The binder covered a largely helical patch on the chemotaxis protein CheX from Cohnella. Methionines and phenylalanines made up much of this surface, with acidic and polar side chains among them and a short stretch of valine and proline alongside.

The CheX sequence was: MNIDANTSAIERDGKSERSDELLQDILQALRQVVPLSLGVMDPRSEDEEWQDEWGVLIGVTGDMYGRIVILGEGDVFGRLGESMFGMLLEGDMLHSFVGELANMVTGQAATLVSGRGYRIDITPPTVITGRMHFFGLKNVVKMSVAFERAGELHFIISRDTEGKV

The starting design, a minibinder of 86 residues, was: MKLTKKQALDMIEMLLNFLLYRGVPKKKVKKGMIKVLENVSDKDIEEIVEELKELRDELKENGFFKTKKEKAVLELIEEIIKKYGK

Structure prediction before any mutation:
């Protein structure tokens, strides 16, 4: 198969090069700010059955339109906070940390994206608790990350609009 | 862990709000702030200390010393400035 210069990225089945790059930039930001070893896991294929109790929704605008979703258990976020601050977070303090972690990671990812020649802006994160299902997400790309001693977080990028190639 | 100046300042703001609004003891907040600053470059520490001095001055100008929690925030900021400033 020859993927020439005119068609290479266009022929991917539902994937977006920018969404993949954003996930890589998120991963780099996680490695920078979290003092725990981490590894990328195979993407989940059935996340409507996911039992995560915490989520974060971040809007993306600019040269890319869409959303970033972060999913995980409260225990995982709590252990991440303890690794970063030396402080066991609970109650509404954990809520604040989850929002701040999302803000740090996605903000750094937006900075890294500008180094690739395009610009995105992120919205303030919305922290959601409770079991949730997402409907109507388009052009989805997923990444799951396992943190040593803390557990797993799951990242979803959804793009609303495919740009003309 | 390696933090940029902006990330460290955002985390410091969150920690100060824990003291001011969430009932976290000053001692715990201070420990968290020190851990944050241990993971920032020496150059960025100097800039963060300057930002904390500006914040302190703004808070004093706005009368941010009327409650026990407000006084504790100012005390903590001064302690950090003293520890990392020269």
């Amino acid at each position: 198969m020859n993927i020439d210069a005119n068609t290479s990225a266009i022929e991917r089945d539902g994937k977006s090069e920018r969404s993949d790059e954003l996930l890589q930039d998120i991963l780099q930001a996680l490695r920078q700010v979290v003092p725990l070893s981490l590894g990328v896991m195979d993407p989940r294929s059935e996340d409507e059955e996911w039992q995560d109790e915490w989520g974060v929704l971040i809007g993306v605008t600019g040269d890319m339109y869409g959303r970033i979703v972060i999913l995980g258990e409260g225990d995982v976020f709590g252990r991440l906070g303890e690794s970063m601050f030396g402080m066991l977070l609970e109650g509404d303090m954990l809520h604040s940390f989850v929002g701040e972690l999302a803000n740090m990671v996605t903000g750094q990812a937006a900075t890294l994206v500008s180094g690739r020649g395009y610009r995105i802006d992120i919205t303030p994160p919305t922290v959601i608790t409770g079991r949730m299902h997402f409907f109507g997400l388009k052009n989805v790309v997923k990444m799951s990350v396992a943190f040593e001693r803390a557990g797993e977080l799951h990242f979803i990028i959804s793009r609303d609009t495919e740009g003309k190639v | 862990m390696k933090l940029t100046k902006k990330q460290a300042l955002d985390m410091i703001e969150m920690l100060l709000n824990f003291l001011l609004y969430r009932g976290v003891p000053k001692k715990k907040v201070k420990k968290g702030m020190i851990k944050v600053l241990e993971n920032v470059s020496d150059k960025d520490i100097e800039e963060i200390v300057e930002e904390l001095k500006e914040l302190r001055d703004e808070l004093k100008e706005n009368g941010f010393f009327k409650t026990k929690k407000e006084k504790a925030v100012l005390e903590l900021i001064e302690e950090i400035i003293k520890k990392y400033g020269k």

All structures and binding effects described here came from computation, not from experiment.

At the outset, the binder's first helix laid M11, M14 and L15 against target F85, while F18 and R22 reached target M93. The second helix met F85 through K35 and V36, and the N-terminal loop ran along target Q32, V33 and P35. Each mutant was made from, and compared with, the best design so far, called the template.

The first mutant carried Q7N, and the predicted consequence was preserved binding. In the first helix, Q7 had rested against target M104. Asparagine, one methylene shorter, only grazed that residue and target Q32, V33 and Q108, and binder K2 lost its backbone hydrogen bond with Q32. These losses apparently cost little, but with no gain the template was kept.

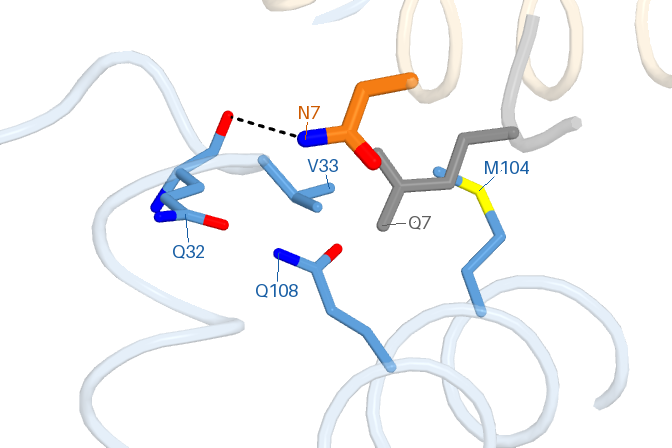
Q7N, with the old side chain in gray, the new one in orange, and target Q32, V33, M104 and Q108 in blue. Throughout, dashed lines are the polar contacts of just the one model drawn; the discussion ignores those that don't recur across predictions.

All told, the mutant combining M1Q, F18D and K35F was predicted to bind far more weakly. It could not be placed reliably on CheX, so only the old contacts offered clues. Binder M1 had touched target V33, P35 and M84, F18 had covered M93 and S96, and K35 had lain across M84 and F85 while hydrogen bonding to the S83 backbone. Trading an aromatic ring for a carboxylate near target D92 was plausibly costly, although the three effects could not be separated.

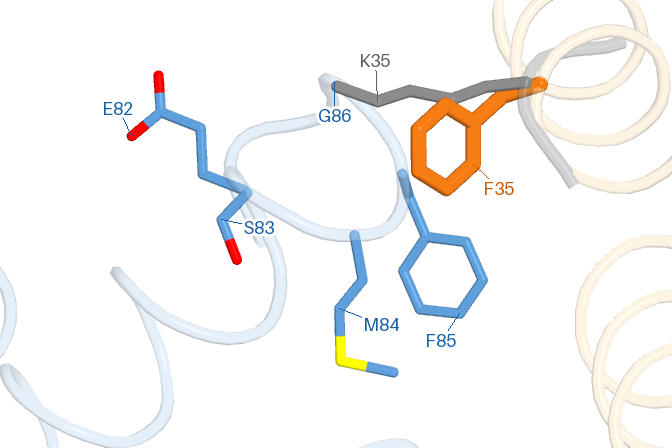
K35F, with the mutant laid onto the template's pose beside target S83, M84, F85 and G86.

Computed binding by the M1P, Q7N and K43E mutant resembled that of the template, which stayed in place. Proline kept the N-terminal contact with target P35 and met Q32 in place of V33 and M84. Binder N7 hydrogen bonded to target Q108, while position 43, in the third helix, made no lasting contact with either charge. The N-terminal end of the interface seemed to tolerate some rearrangement.

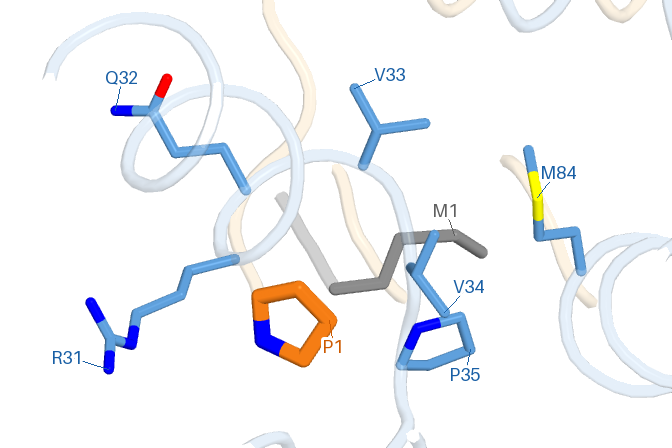
M1P beside target Q32, V33, P35 and M84.

The N39F mutant was modelled as a worse binder than the template. N39, in the second helix, had had no regular partner, whereas phenylalanine reached target P35. Other small contacts appeared, but binder K35 lost its hydrogen bond to the target S83 backbone. The ring may have disturbed the neighbouring fit by more than its added contact was worth.

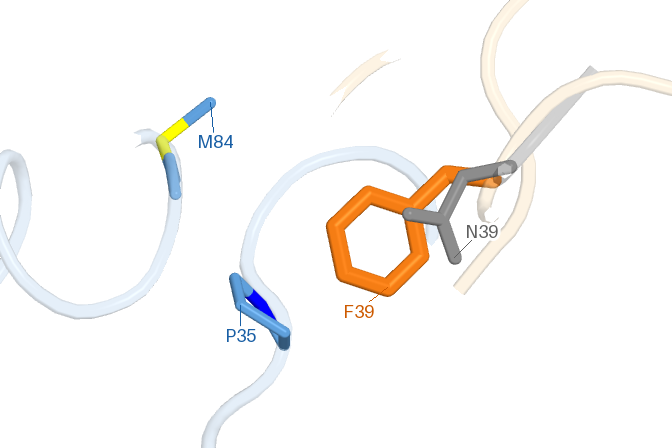
N39F near target P35 and M84.

The replacements K2R, Q7T and D10H together weakened predicted binding. Locally, histidine looked favorable: binder D10 had sat near the like charge of target E100, and H10 hydrogen bonded to it and touched M104, as did T7. However, R2 only brushed target Q32, where K2 had made a backbone hydrogen bond, and the bond from binder K35 to target S83 also disappeared. Such scattered losses may have outweighed the local gain.

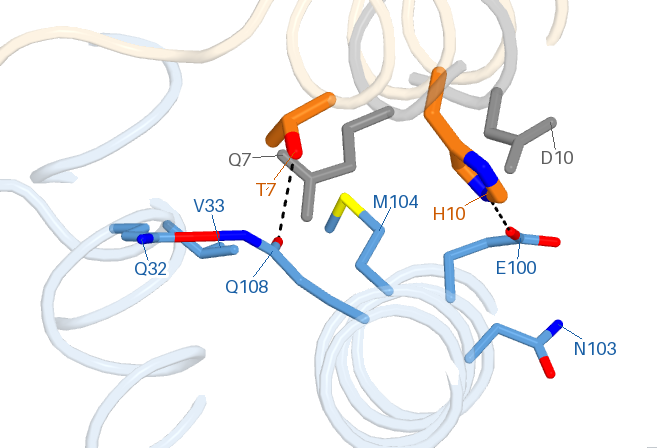
Q7T and D10H with target Q32, E100, M104 and Q108.

Taken together, K31S, G32Y and V36I gave a mutant expected to bind far more weakly, and no dependable model of its complex emerged. All three lay in the second helix, where K31 had skimmed target G86, G32 had just reached F85, and V36 had rested on that ring. A glycine facing the target often leaves little room, so tyrosine may have clashed, though the other replacements could have contributed.

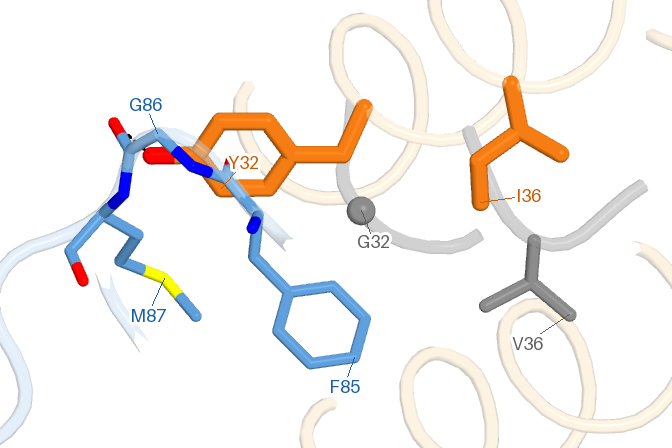
G32Y and V36I beside target F85, G86 and M87.

Predicted binding by the G32A mutant surpassed that of the template. Where glycine had scarcely met target F85, the alanine methyl group settled against it. This suggested a small gap, with room for a methyl but probably not a tyrosine ring. Alanine also favors helices more than glycine does, which may have helped. The G32A mutant became the template.

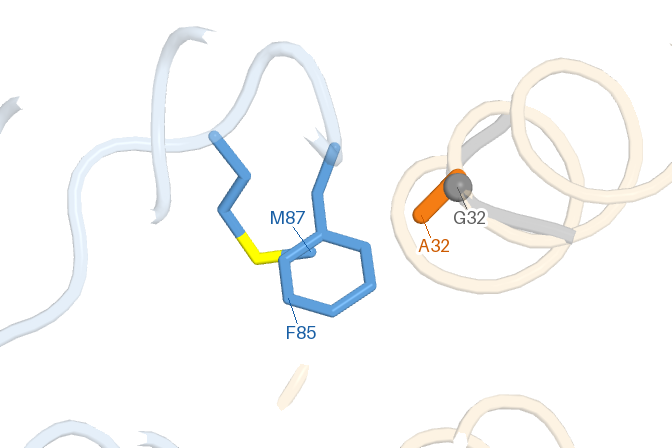
G32A beside target F85 and M87.

With M1P, M11L and K35L, the next mutant was computed to be a better binder than the template. Binder P1 retained target P35, L11 retained F85 and M104, and L35 retained F85, although all three positions gave up M84 and the hydrogen bond to S83 was lost. Binder V24 also gained target M87. Leucine, being less flexible than methionine or lysine, may have fitted this nonpolar surface at a lower entropic cost, but no single replacement could be credited. All three were carried forward.

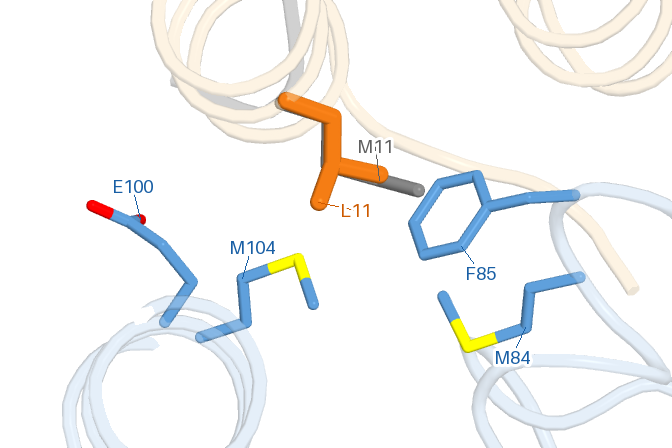
M11L among target M84, F85, E100 and M104.

The predicted consequence of Q7I, L11F and M14F was greatly weakened binding, with no trustworthy bound arrangement. These first-helix positions had faced the middle of the site: Q7 against target M104, L11 against F85 and M104, and M14 against F85, S96, F97 and E100. Two rigid rings a turn apart may have overfilled a space suited to aliphatic chains, and the loss of the polar glutamine could also have mattered.

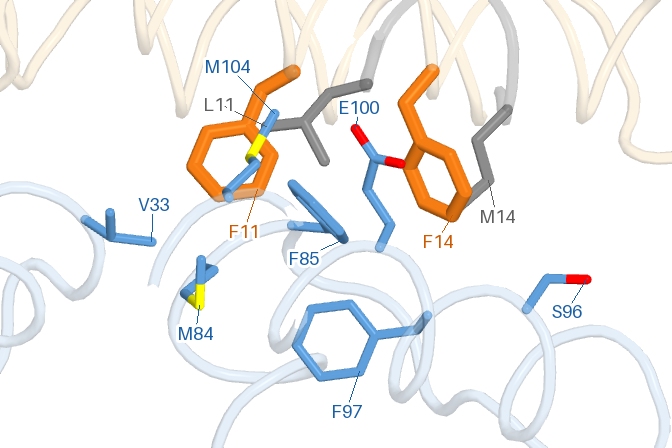
L11F and M14F with target F85, S96, F97, E100 and M104.

Overall, the P1F, L3F and L11Y mutant bound more weakly in the prediction. Its rings found partners, with F1 along target Q32 to P35, F3 on M84 instead of V33, and Y11 adding M84 and F97 to the contacts of leucine. Farther along, however, binder F18 lost target L89, and K28 took over from V24 on target M87. Extra bulk may have shifted the binder, a reading consistent with both mutants that put a ring at position 11.

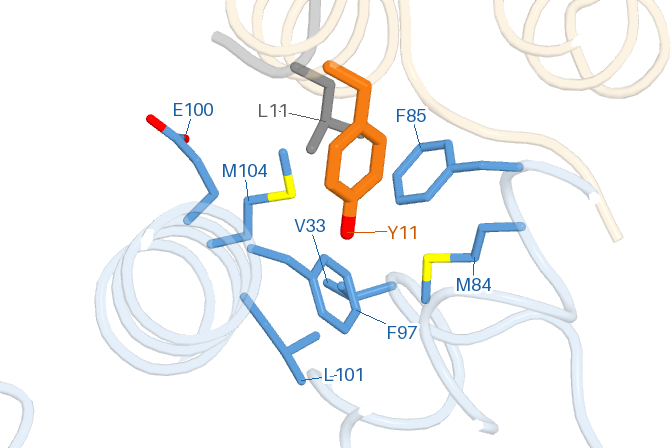
L11Y among target M84, F85, F97 and M104.

Modelled binding by the D10E mutant trailed that of the template. Both acids sat in the first helix close to target E100, and no other contact changed. The longer glutamate may have brought its negative charge into a more repulsive position, although the contacts alone did not establish this.

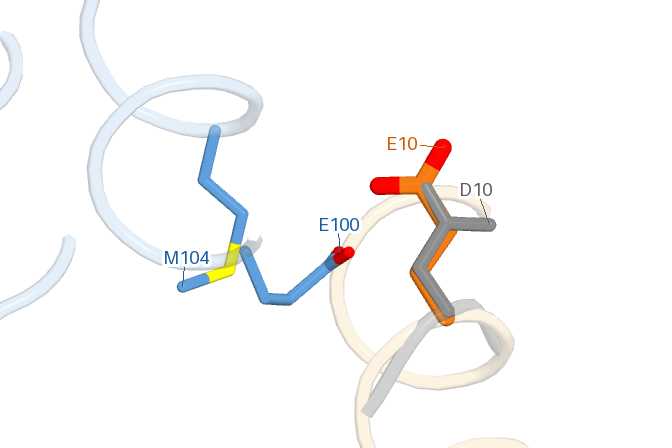
D10E near target E100 and M104.

The E46D mutant was predicted to be about as good a binder as the template and was not adopted. Neither side chain made steady contact with CheX from this third-helix position, so shortening it while keeping its charge presumably went unfelt at the interface.

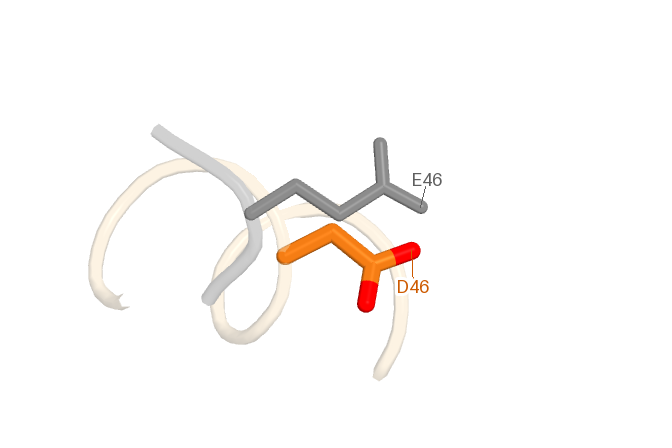
E46D, with no target residue near enough to be drawn.

The replacement R22E strengthened predicted binding. From the first helix, arginine had formed a salt bridge with target D92 and leaned on M93. Glutamate kept the M93 contact but put a like charge near D92, which would ordinarily be unfavorable. The contacts therefore did not explain the gain, though it showed that the salt bridge was dispensable in the model. E22 entered the template.

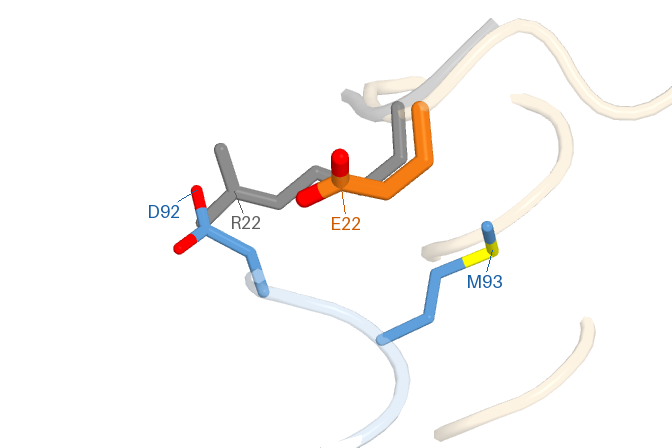
R22E beside target D92 and M93.

When Q7N was made on this template, the mutant was expected to bind more weakly. Asparagine kept the contact with target M104 and added a hydrogen bond to Q108, so the contacts offered no clear cause. The same replacement had been neutral in the starting design, suggesting that its effect depended on the surrounding sequence. Q7 was retained.

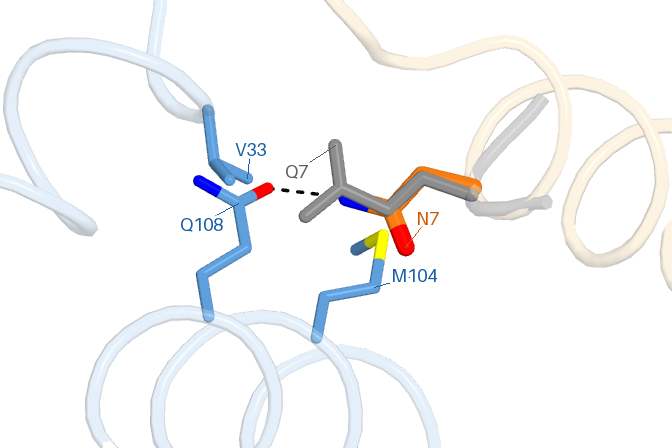
Q7N with target V33, M104 and Q108.

Computed binding by the E13K, L35K and V36M mutant exceeded that of the template. In the second helix, the restored K35 spanned target M84, F85 and G86, where leucine had met only F85. M36 kept valine's contact with F85 and formed a backbone-to-backbone hydrogen bond with target M84, while position 13, in the first helix, still had no steady partner. Elsewhere, binder P1 gained target Q32 and V34, K28 replaced F18 and V24 on target M87, and F18 left L89. Closer seating of the second helix was a plausible explanation, although none of the replacements was tested alone. All three were kept.

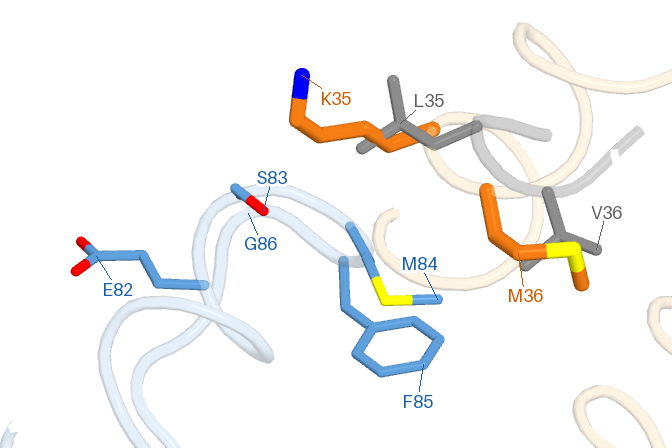
L35K and V36M along target S83, M84, F85 and G86.

This mutant was the best design overall and was predicted to bind far better than the starting one. It carried M1P, M11L, E13K, R22E, G32A and V36M, with position 35 back at lysine.

Its sequence was: PKLTKKQALDLIKMLLNFLLYEGVPKKKVKKAMIKMLENVSDKDIEEIVEELKELRDELKENGFFKTKKEKAVLELIEEIIKKYGK

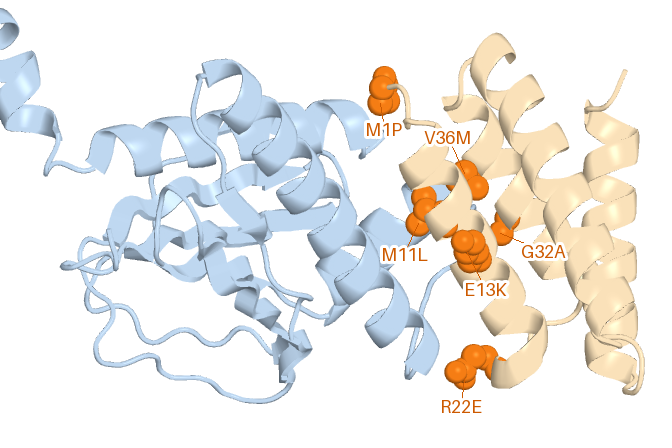
The final complex, with CheX in pale blue, the binder in pale orange, and side chains that differ from the start as orange spheres.

The predictions favored a binder that surrounded target F85 with nonpolar side chains of modest size: L11, M14 and L15 from the first helix, and A32 and M36 from the second, joined by the long chain of K35. Alanine at position 32 had the clearest support, having been tested alone. On one flank, binder F18 and V24 covered target M93, and glutamate was preferred to arginine at position 22 for reasons that remained unclear. On the other, P1, the K2 backbone and L3 followed target Q32 to P35, while glutamine at position 7 lay on M104 and aspartate was preferred to glutamate at position 10, near target E100.

The predictions disfavored phenylalanine at binder position 39, as well as combinations that put aromatic rings at positions 11, 14, 32 or 35 or an acid at position 18, although those replacements were never isolated. On this surface, they favored a close aliphatic fit around target F85 over added bulk.